The target is a thioredoxin domain-containing protein from Chytriomycetaceae, or possibly one domain of it, and the starting design is a 92-residue helical minibinder.

Target sequence: MKVQRIADPSEFEATLASTLSAAAGRVFVVVFGTEEAATGESWCPDCVTSDPLIRKAVLTVKDSVLVEVPAGDRATYRDPKNFYRNHEQLKVTAVPTLYEFGKDGKVVKKLVESEITSASLAAFVQ

Starting design: DIERFVERFLRALGRSVDERRLFDFIYVYFAEIYQSLLEEREPGSENFRYARSRLYQYLTRRFPRERREIRRVFEEFIEEIIAEAEARRRAQ

In silico complex, binder last:
């Protein structure tokens, strides 16, 4: 598993396109609430719980890429103008959300928030 | 065995192995570090540096008053996992 972080929304499209072009295997994208400086953890409890589960599952996939997408602090994420809420492919409704992207730059499938479990992740990476 | 490696790491920091969230976080980052070392020819790879930096930042933010001890133990275990990955590559 290779990890690519997209810290700034302005970099999202170019970095995702480059990642898809260069990847030898499957590309996964996780959108989550940004880590707080004071704790080193996401402000989103579901994101904290799901993080190790997502990484364990994607680690089993040969030549995989996990693209990390911090959606902002709580205020930035809750803003209806948030980039990821308004993104044509992502259309984020909750965090965390796990996507698989095809080479064509389109979402193949996703798991939203409480849909993310050890069982659903095992199926997702098959 | 990454699980036993993480158990030894937590004990070296004087931490309980029963804190599931802490254990799982440390486990996945050491697993990423080890996999990157097996896939890369040298420990300076971007994936290795990212995973190493993320784990170190997490530990020092989580335990800010123990930064010196964390640094000492972390560097020791990183050297160990590098040596283990090198041994594994030579056996192939």

Every structure here is computed, and every statement about binding is inferred from those structures, with nothing measured.

The binder docks through its second and third helices. On helix 2, D24, Y27 and V28 lie against a target helix bearing P52, R55 and K56. The binder's Y29 hydrogen-bonds to target R55, and its R21, D24 and E32 form salt bridges with target E41, K56 and R55, respectively. Its Q35 hydrogen-bonds to the backbone of target M1 and L59. On helix 3, N47 and Y50 meet the target's N-terminal strand, Y50 and R54 engage target E68, and Y58 and R61 reach the target loop containing G40 and E41. Each round mutates the template, meaning the best design so far, and is judged against it.

Round 1 introduces D24L and Y58W, and the modelled interface improves. On helix 2, leucine gives up the aspartate's salt bridge to target K56 but still rests on target P52, whose nonpolar ring is a natural partner for it. On helix 3, tryptophan keeps the tyrosine's hydrogen bond and packing with target E41 while offering a broader ring. Binder Y27 also loses contact with target K56. Better nonpolar packing may outweigh these losses, though neither mutation can be credited alone. Both enter the template.

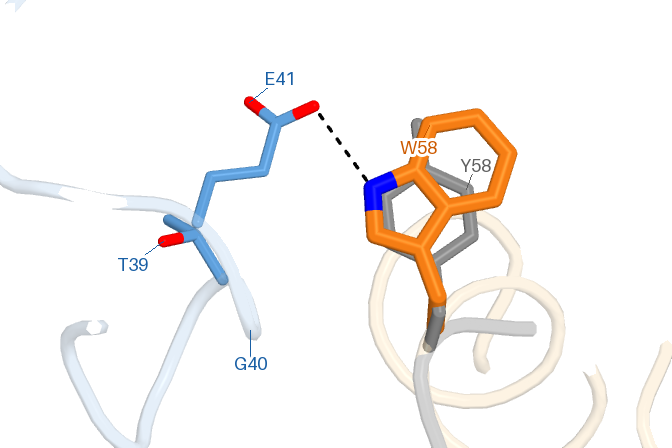
Y58W beside target T39, G40 and E41, with the old side chain in gray, the new one in orange and target residues in blue. Only one of the repeated predictions is pictured each time, with dashes for its possible hydrogen bonds; the text goes by what most predictions agree on, which may be fewer bonds.

Round 2 tests W58Q, and predicted binding is weaker. Tryptophan packs against target E41 and hydrogen-bonds to it, whereas glutamine turns to target G40, touching it and bonding to its backbone. Binder Y29 also loses its hydrogen bond to target R55. A small, flexible amide seems a poor substitute for a ring that holds E41, so W58 stays.

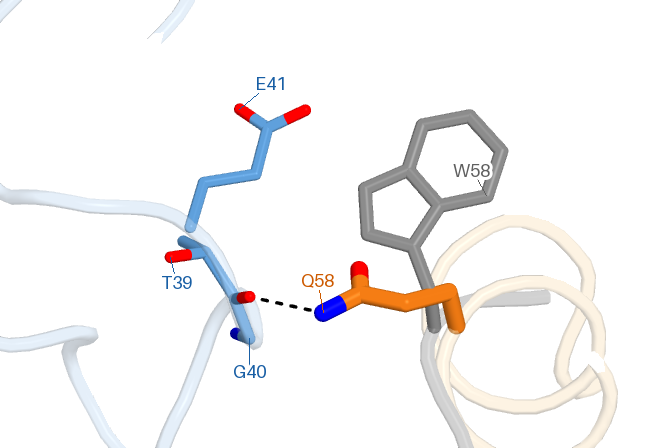
W58Q beside target T39, G40 and E41.

In round 3, R11E with Q35N scores below the template. Position 11, on helix 1, has no stable target contact with either charge. Asparagine at 35 is one methylene shorter than glutamine and only grazes target M1 and L59, losing the backbone hydrogen bonds. Binder E39 picks up a bond to the M1 backbone, evidently without making up the difference. Lost reach is the likelier cause, although the charge reversal may contribute.

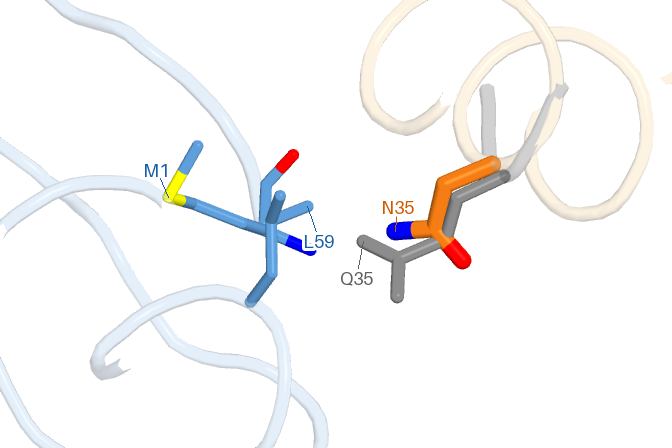
Q35N beside target M1 and L59.

Round 4 pairs A31S with E32P, and the predicted effect is strongly negative. The variant cannot be placed reliably on the target. In the template, binder A31 only brushes target L59, while E32 lies against target M1 and forms a salt bridge with R55. Proline removes that charge and lacks the backbone NH needed within a helix. Serine also favors helices less than alanine does, so helix 2 itself may be disturbed.

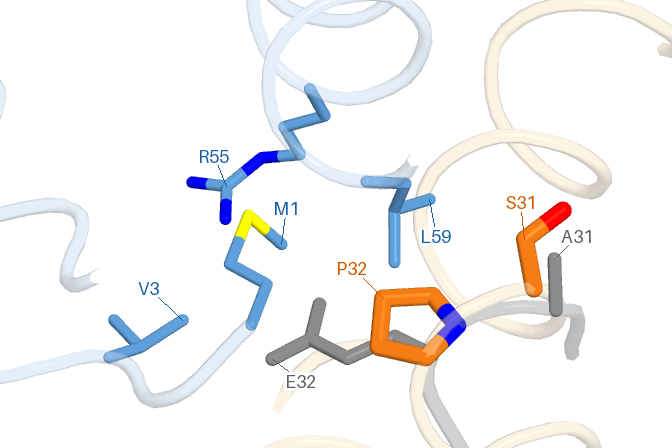
E32P and A31S near target M1, V3, R55 and L59, with the variant laid onto the earlier design's pose.

With V28H and N47M in round 5, the modelled interface deteriorates sharply, leaving no dependable binding mode. In the template, binder V28 nestles among target P52, R55 and K56, where a larger, more polar histidine may not fit. Binder N47 touches target K2 and hydrogen-bonds to the backbone of M1 and V3, bonds that methionine's side chain cannot reproduce. Either change could be responsible.

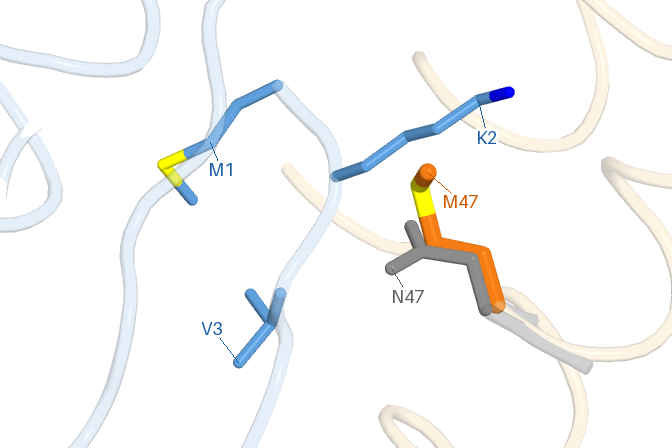
N47M near target M1, K2 and V3, with the variant laid onto the earlier design's pose.

Round 6 brings Y29W and A31W to helix 2, a pair predicted to impair binding severely. Y29 normally packs against target R55 and hydrogen-bonds to it, while A31 sits at the edge of target L59. Tryptophan removes the tyrosine hydroxyl at one site and adds considerable bulk at the other. Crowding is plausible, but the docking is too uncertain to show it.

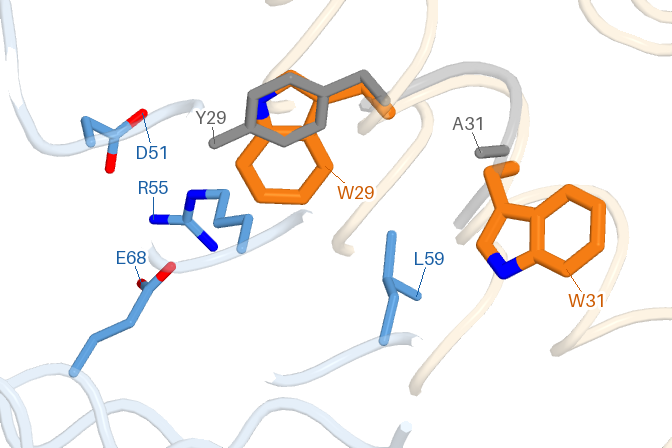
Y29W and A31W with target D51, R55, L59 and E68.

Round 7 combines L24K and R61Q, and the variant scores far below the template, with no trustworthy pose. Binder L24 had rested on target P52 and binder R61 on target T39. Lysine at 24 would put a positive charge near target K56, with which the original aspartate paired. Glutamine at 61 removes a positive charge beside a loop carrying acidic residues. Both changes could work against the local electrostatics.

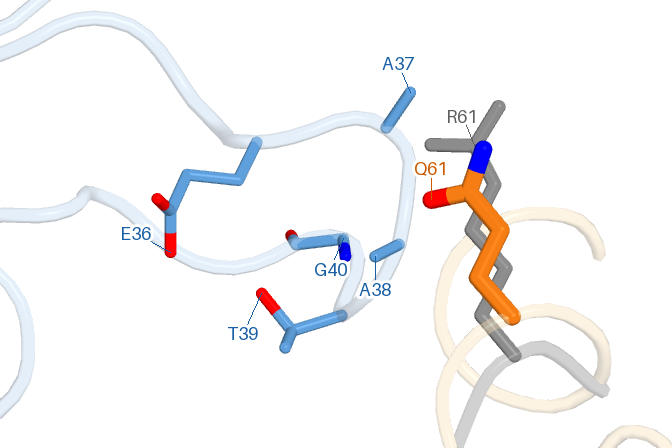
R61Q with target E36, A37, A38, T39 and G40.

For F5L and Y29L in round 8, predicted binding is much weaker. Position 5, on helix 1, makes no lasting target contact before or after, so any effect there is probably indirect. Leucine at 29 loses both the packing and the hydrogen bond to target R55, and binder Q35 lets go of the L59 backbone. New contacts, including a salt bridge from binder R54 to target D51, do not rescue the design. The tyrosine's ring and hydroxyl appear well suited to the target arginine.

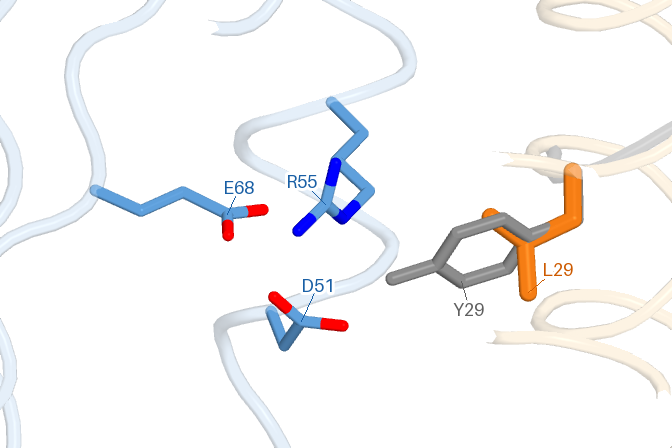
Y29L beside target D51, R55 and E68.

Round 9 tries V28I together with W58Y, and the modelled interface deteriorates markedly. Isoleucine touches the same target residues as valine, P52, R55 and K56. The restored tyrosine still packs on and bonds to target E41, and also touches G40. The visible loss is next to position 28, where binder Y29 disengages from target R55. Isoleucine's extra carbon may nudge helix 2 out of place, though the smaller ring at 58 could share the blame.

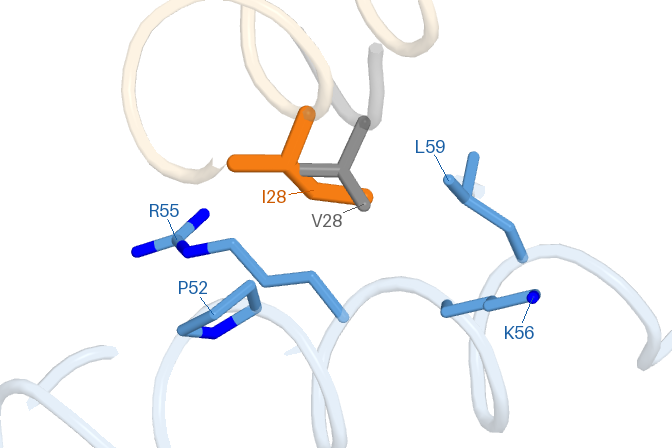
V28I among target P52, R55, K56 and L59.

In round 10, V28I comes with R61A, and the predicted effect is heavily negative. Isoleucine now reaches target L59 as well as its usual neighbors, alanine still touches target T39, and binder Y50 gains a hydrogen bond to target R5. These contacts do not explain the decline. Extra bulk at 28 and lost charge at 61 are both candidates, and added contacts clearly need not mean a better design.

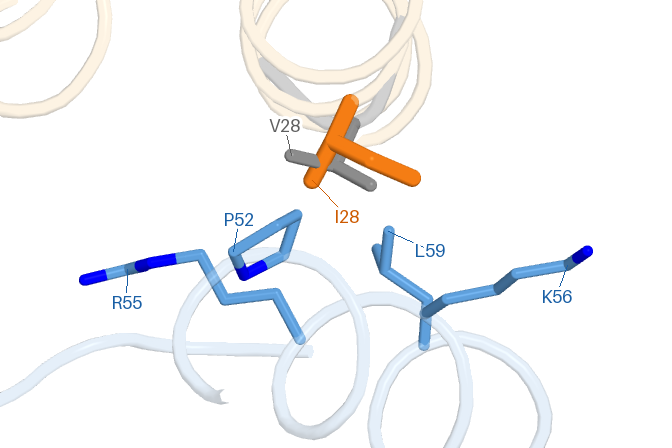
V28I with target P52, R55, K56 and L59 around it.

Round 11 makes the single mutation R61K, which is predicted to improve binding. Lysine preserves the positive charge and the packing against target T39, and adds a hydrogen bond to the backbone of target A37. Its compact amino group may reach that loop carbonyl more easily than arginine's broad guanidinium does. K61 joins L24 and W58 in the template.

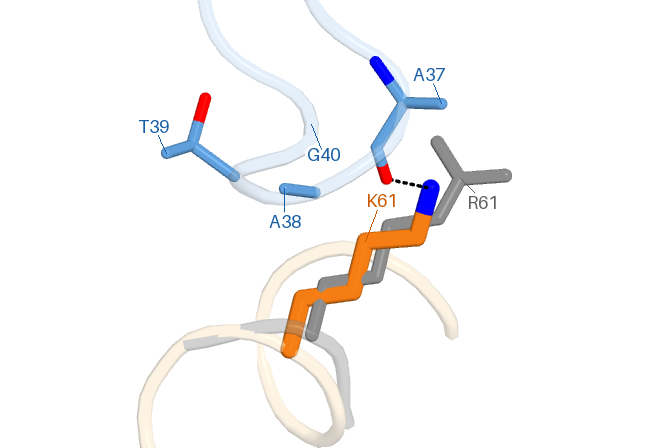
R61K beside target A37, A38, T39 and G40.

Round 12 changes helix 3 with R54Y and K61Q, and predicted binding is far weaker, with no convincing placement on the target. Binder R54 sits near the like-charged target R5 but also forms a salt bridge with target E35, so tyrosine would remove an attraction along with a repulsion. Glutamine replaces the lysine that holds target A37 and T39. Losing positive charge along this acidic loop may be the common problem.

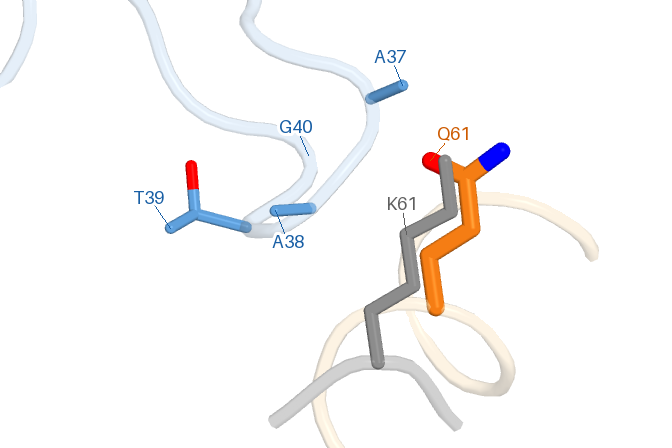
K61Q with target A37, A38, T39 and G40.

In round 13, V28I plus E39A scores well below the template. Isoleucine again keeps valine's target neighbors, and alanine at binder position 39 gives up only a faint contact with target M1. Binder E32 gains packing on target L59, and W58 on target G40. The contacts offer no clear explanation. Isoleucine at 28 has now fared poorly with three different partners, which casts suspicion on it, although it has not been tested alone.

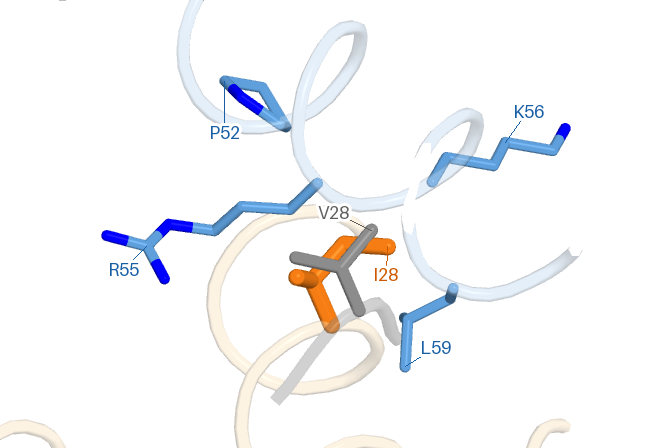
V28I against target P52, R55, K56 and L59.

Round 14 pairs R21N with W58E, and the modelled interface deteriorates drastically, with no reliable docking. Both original residues engage target E41, R21 through a salt bridge from helix 2 and W58 through packing and a hydrogen bond from helix 3. Asparagine cannot form the salt bridge, and glutamate would set one negative charge against another. Together they probably turn an attractive site into a repulsive one.

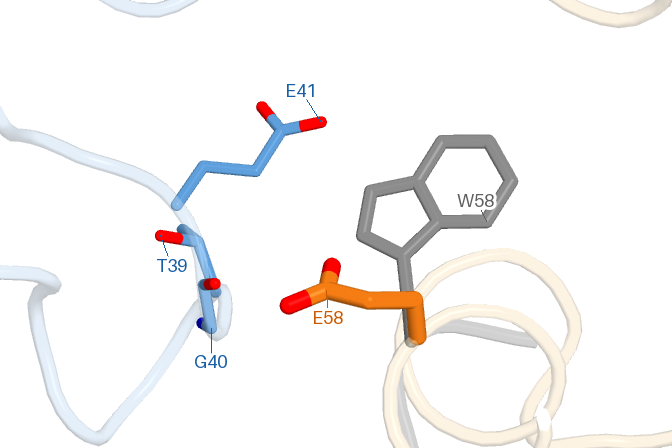
W58E with target T39, G40 and E41.

Round 15 tests Q35V alone and is predicted to impair binding. Valine is short and has no polar group, so it makes only glancing contact with target M1 and L59, where glutamine bonds to the backbone. Binder E39 also ends up near the like-charged target D63. Taken with the asparagine variant, this suggests that position 35 needs both length and hydrogen-bonding ability.

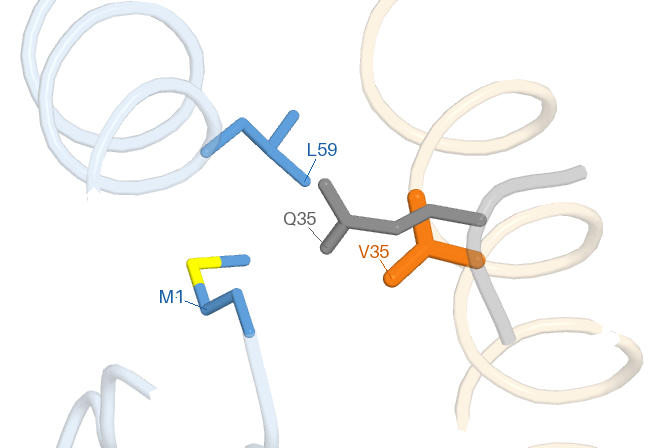
Q35V beside target M1 and L59.

With Q35K and E40D in round 16, the predicted effect is sharply negative. Lysine is long enough to lie against target L59 but makes neither of glutamine's backbone bonds, perhaps because it can only donate hydrogen bonds while an amide can also accept them. At binder position 40, the shorter aspartate loses a marginal contact with target K2. The change at 35 looks more important, though the two are not separated.

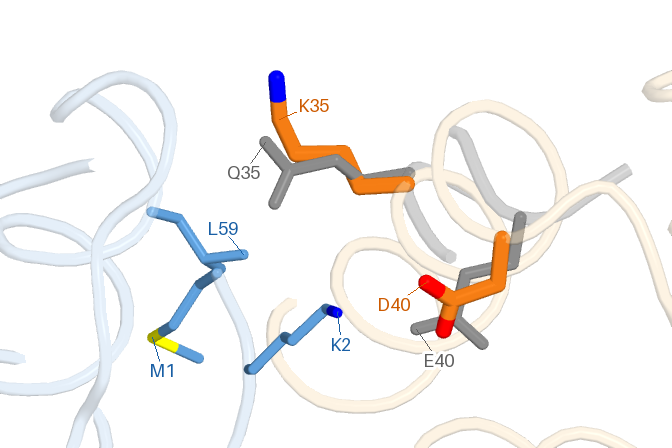
Q35K and E40D beside target M1, K2 and L59.

Round 17 introduces L24Y and F25A, and the variant scores far below the template, without a credible pose. On helix 2, L24 had packed against target P52, while F25 lightly touched target D51 and P52. Tyrosine may be too bulky for the first site, and removing the phenylalanine ring may weaken the binder's own packing. Neither mutation is kept.

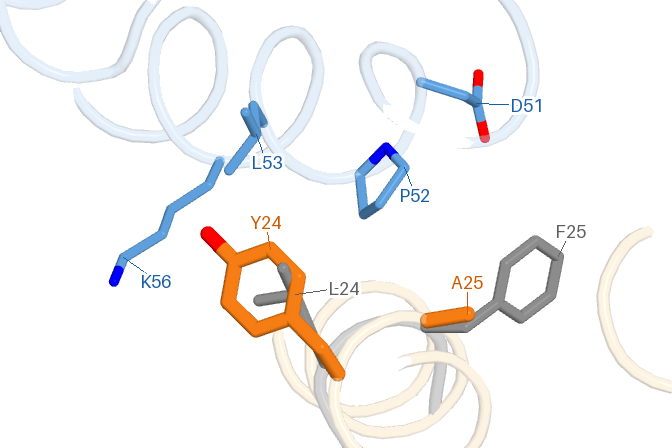
L24Y and F25A with target D51, P52, L53 and K56.

The best design overall is the template from round 11, carrying D24L, Y58W and R61K. Its modelled interface is confident, and its predicted binding is much stronger than that of the starting design.

Final design: DIERFVERFLRALGRSVDERRLFLFIYVYFAEIYQSLLEEREPGSENFRYARSRLYQWLTKRFPRERREIRRVFEEFIEEIIAEAEARRRAQ

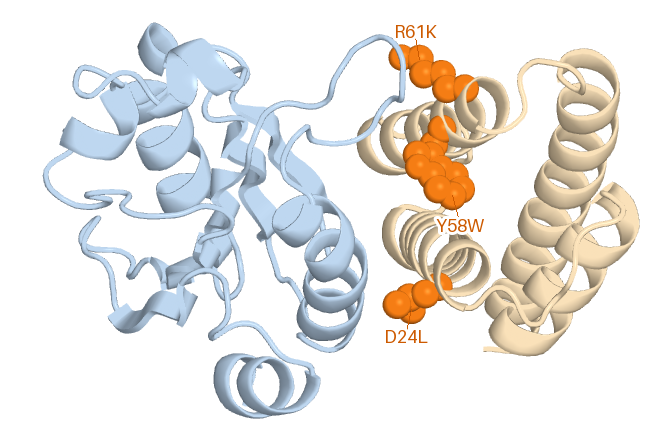
The final complex, with the target in pale blue, the binder in pale orange and side chains that differ from the start as orange spheres.

Against the target helix bearing P52, R55 and K56, the predictions favor modest nonpolar side chains, with leucine at binder position 24 and valine at 28. They also favor Y29 and E32 around target R55, supplying a ring, a hydroxyl and a negative charge. The backbone near the target's N terminus is best served in these models by amides, Q35 and N47, with glutamine's reach important at 35. Y50 remains against target V3 and E68, though it was never varied.

Along the target loop from E35 to E41, the predictions favor positive charge and a large aromatic ring: R21 and W58 for target E41, R54 for target E35, and K61 for the A37 backbone. They argue against proline within helix 2, extra bulk at 24, 28 or 31, replacing Y29 or Q35, and removing positive charge or adding acid opposite the loop. The evidence is most direct at binder positions 35, 58 and 61, where single mutations were tested, and more tentative elsewhere.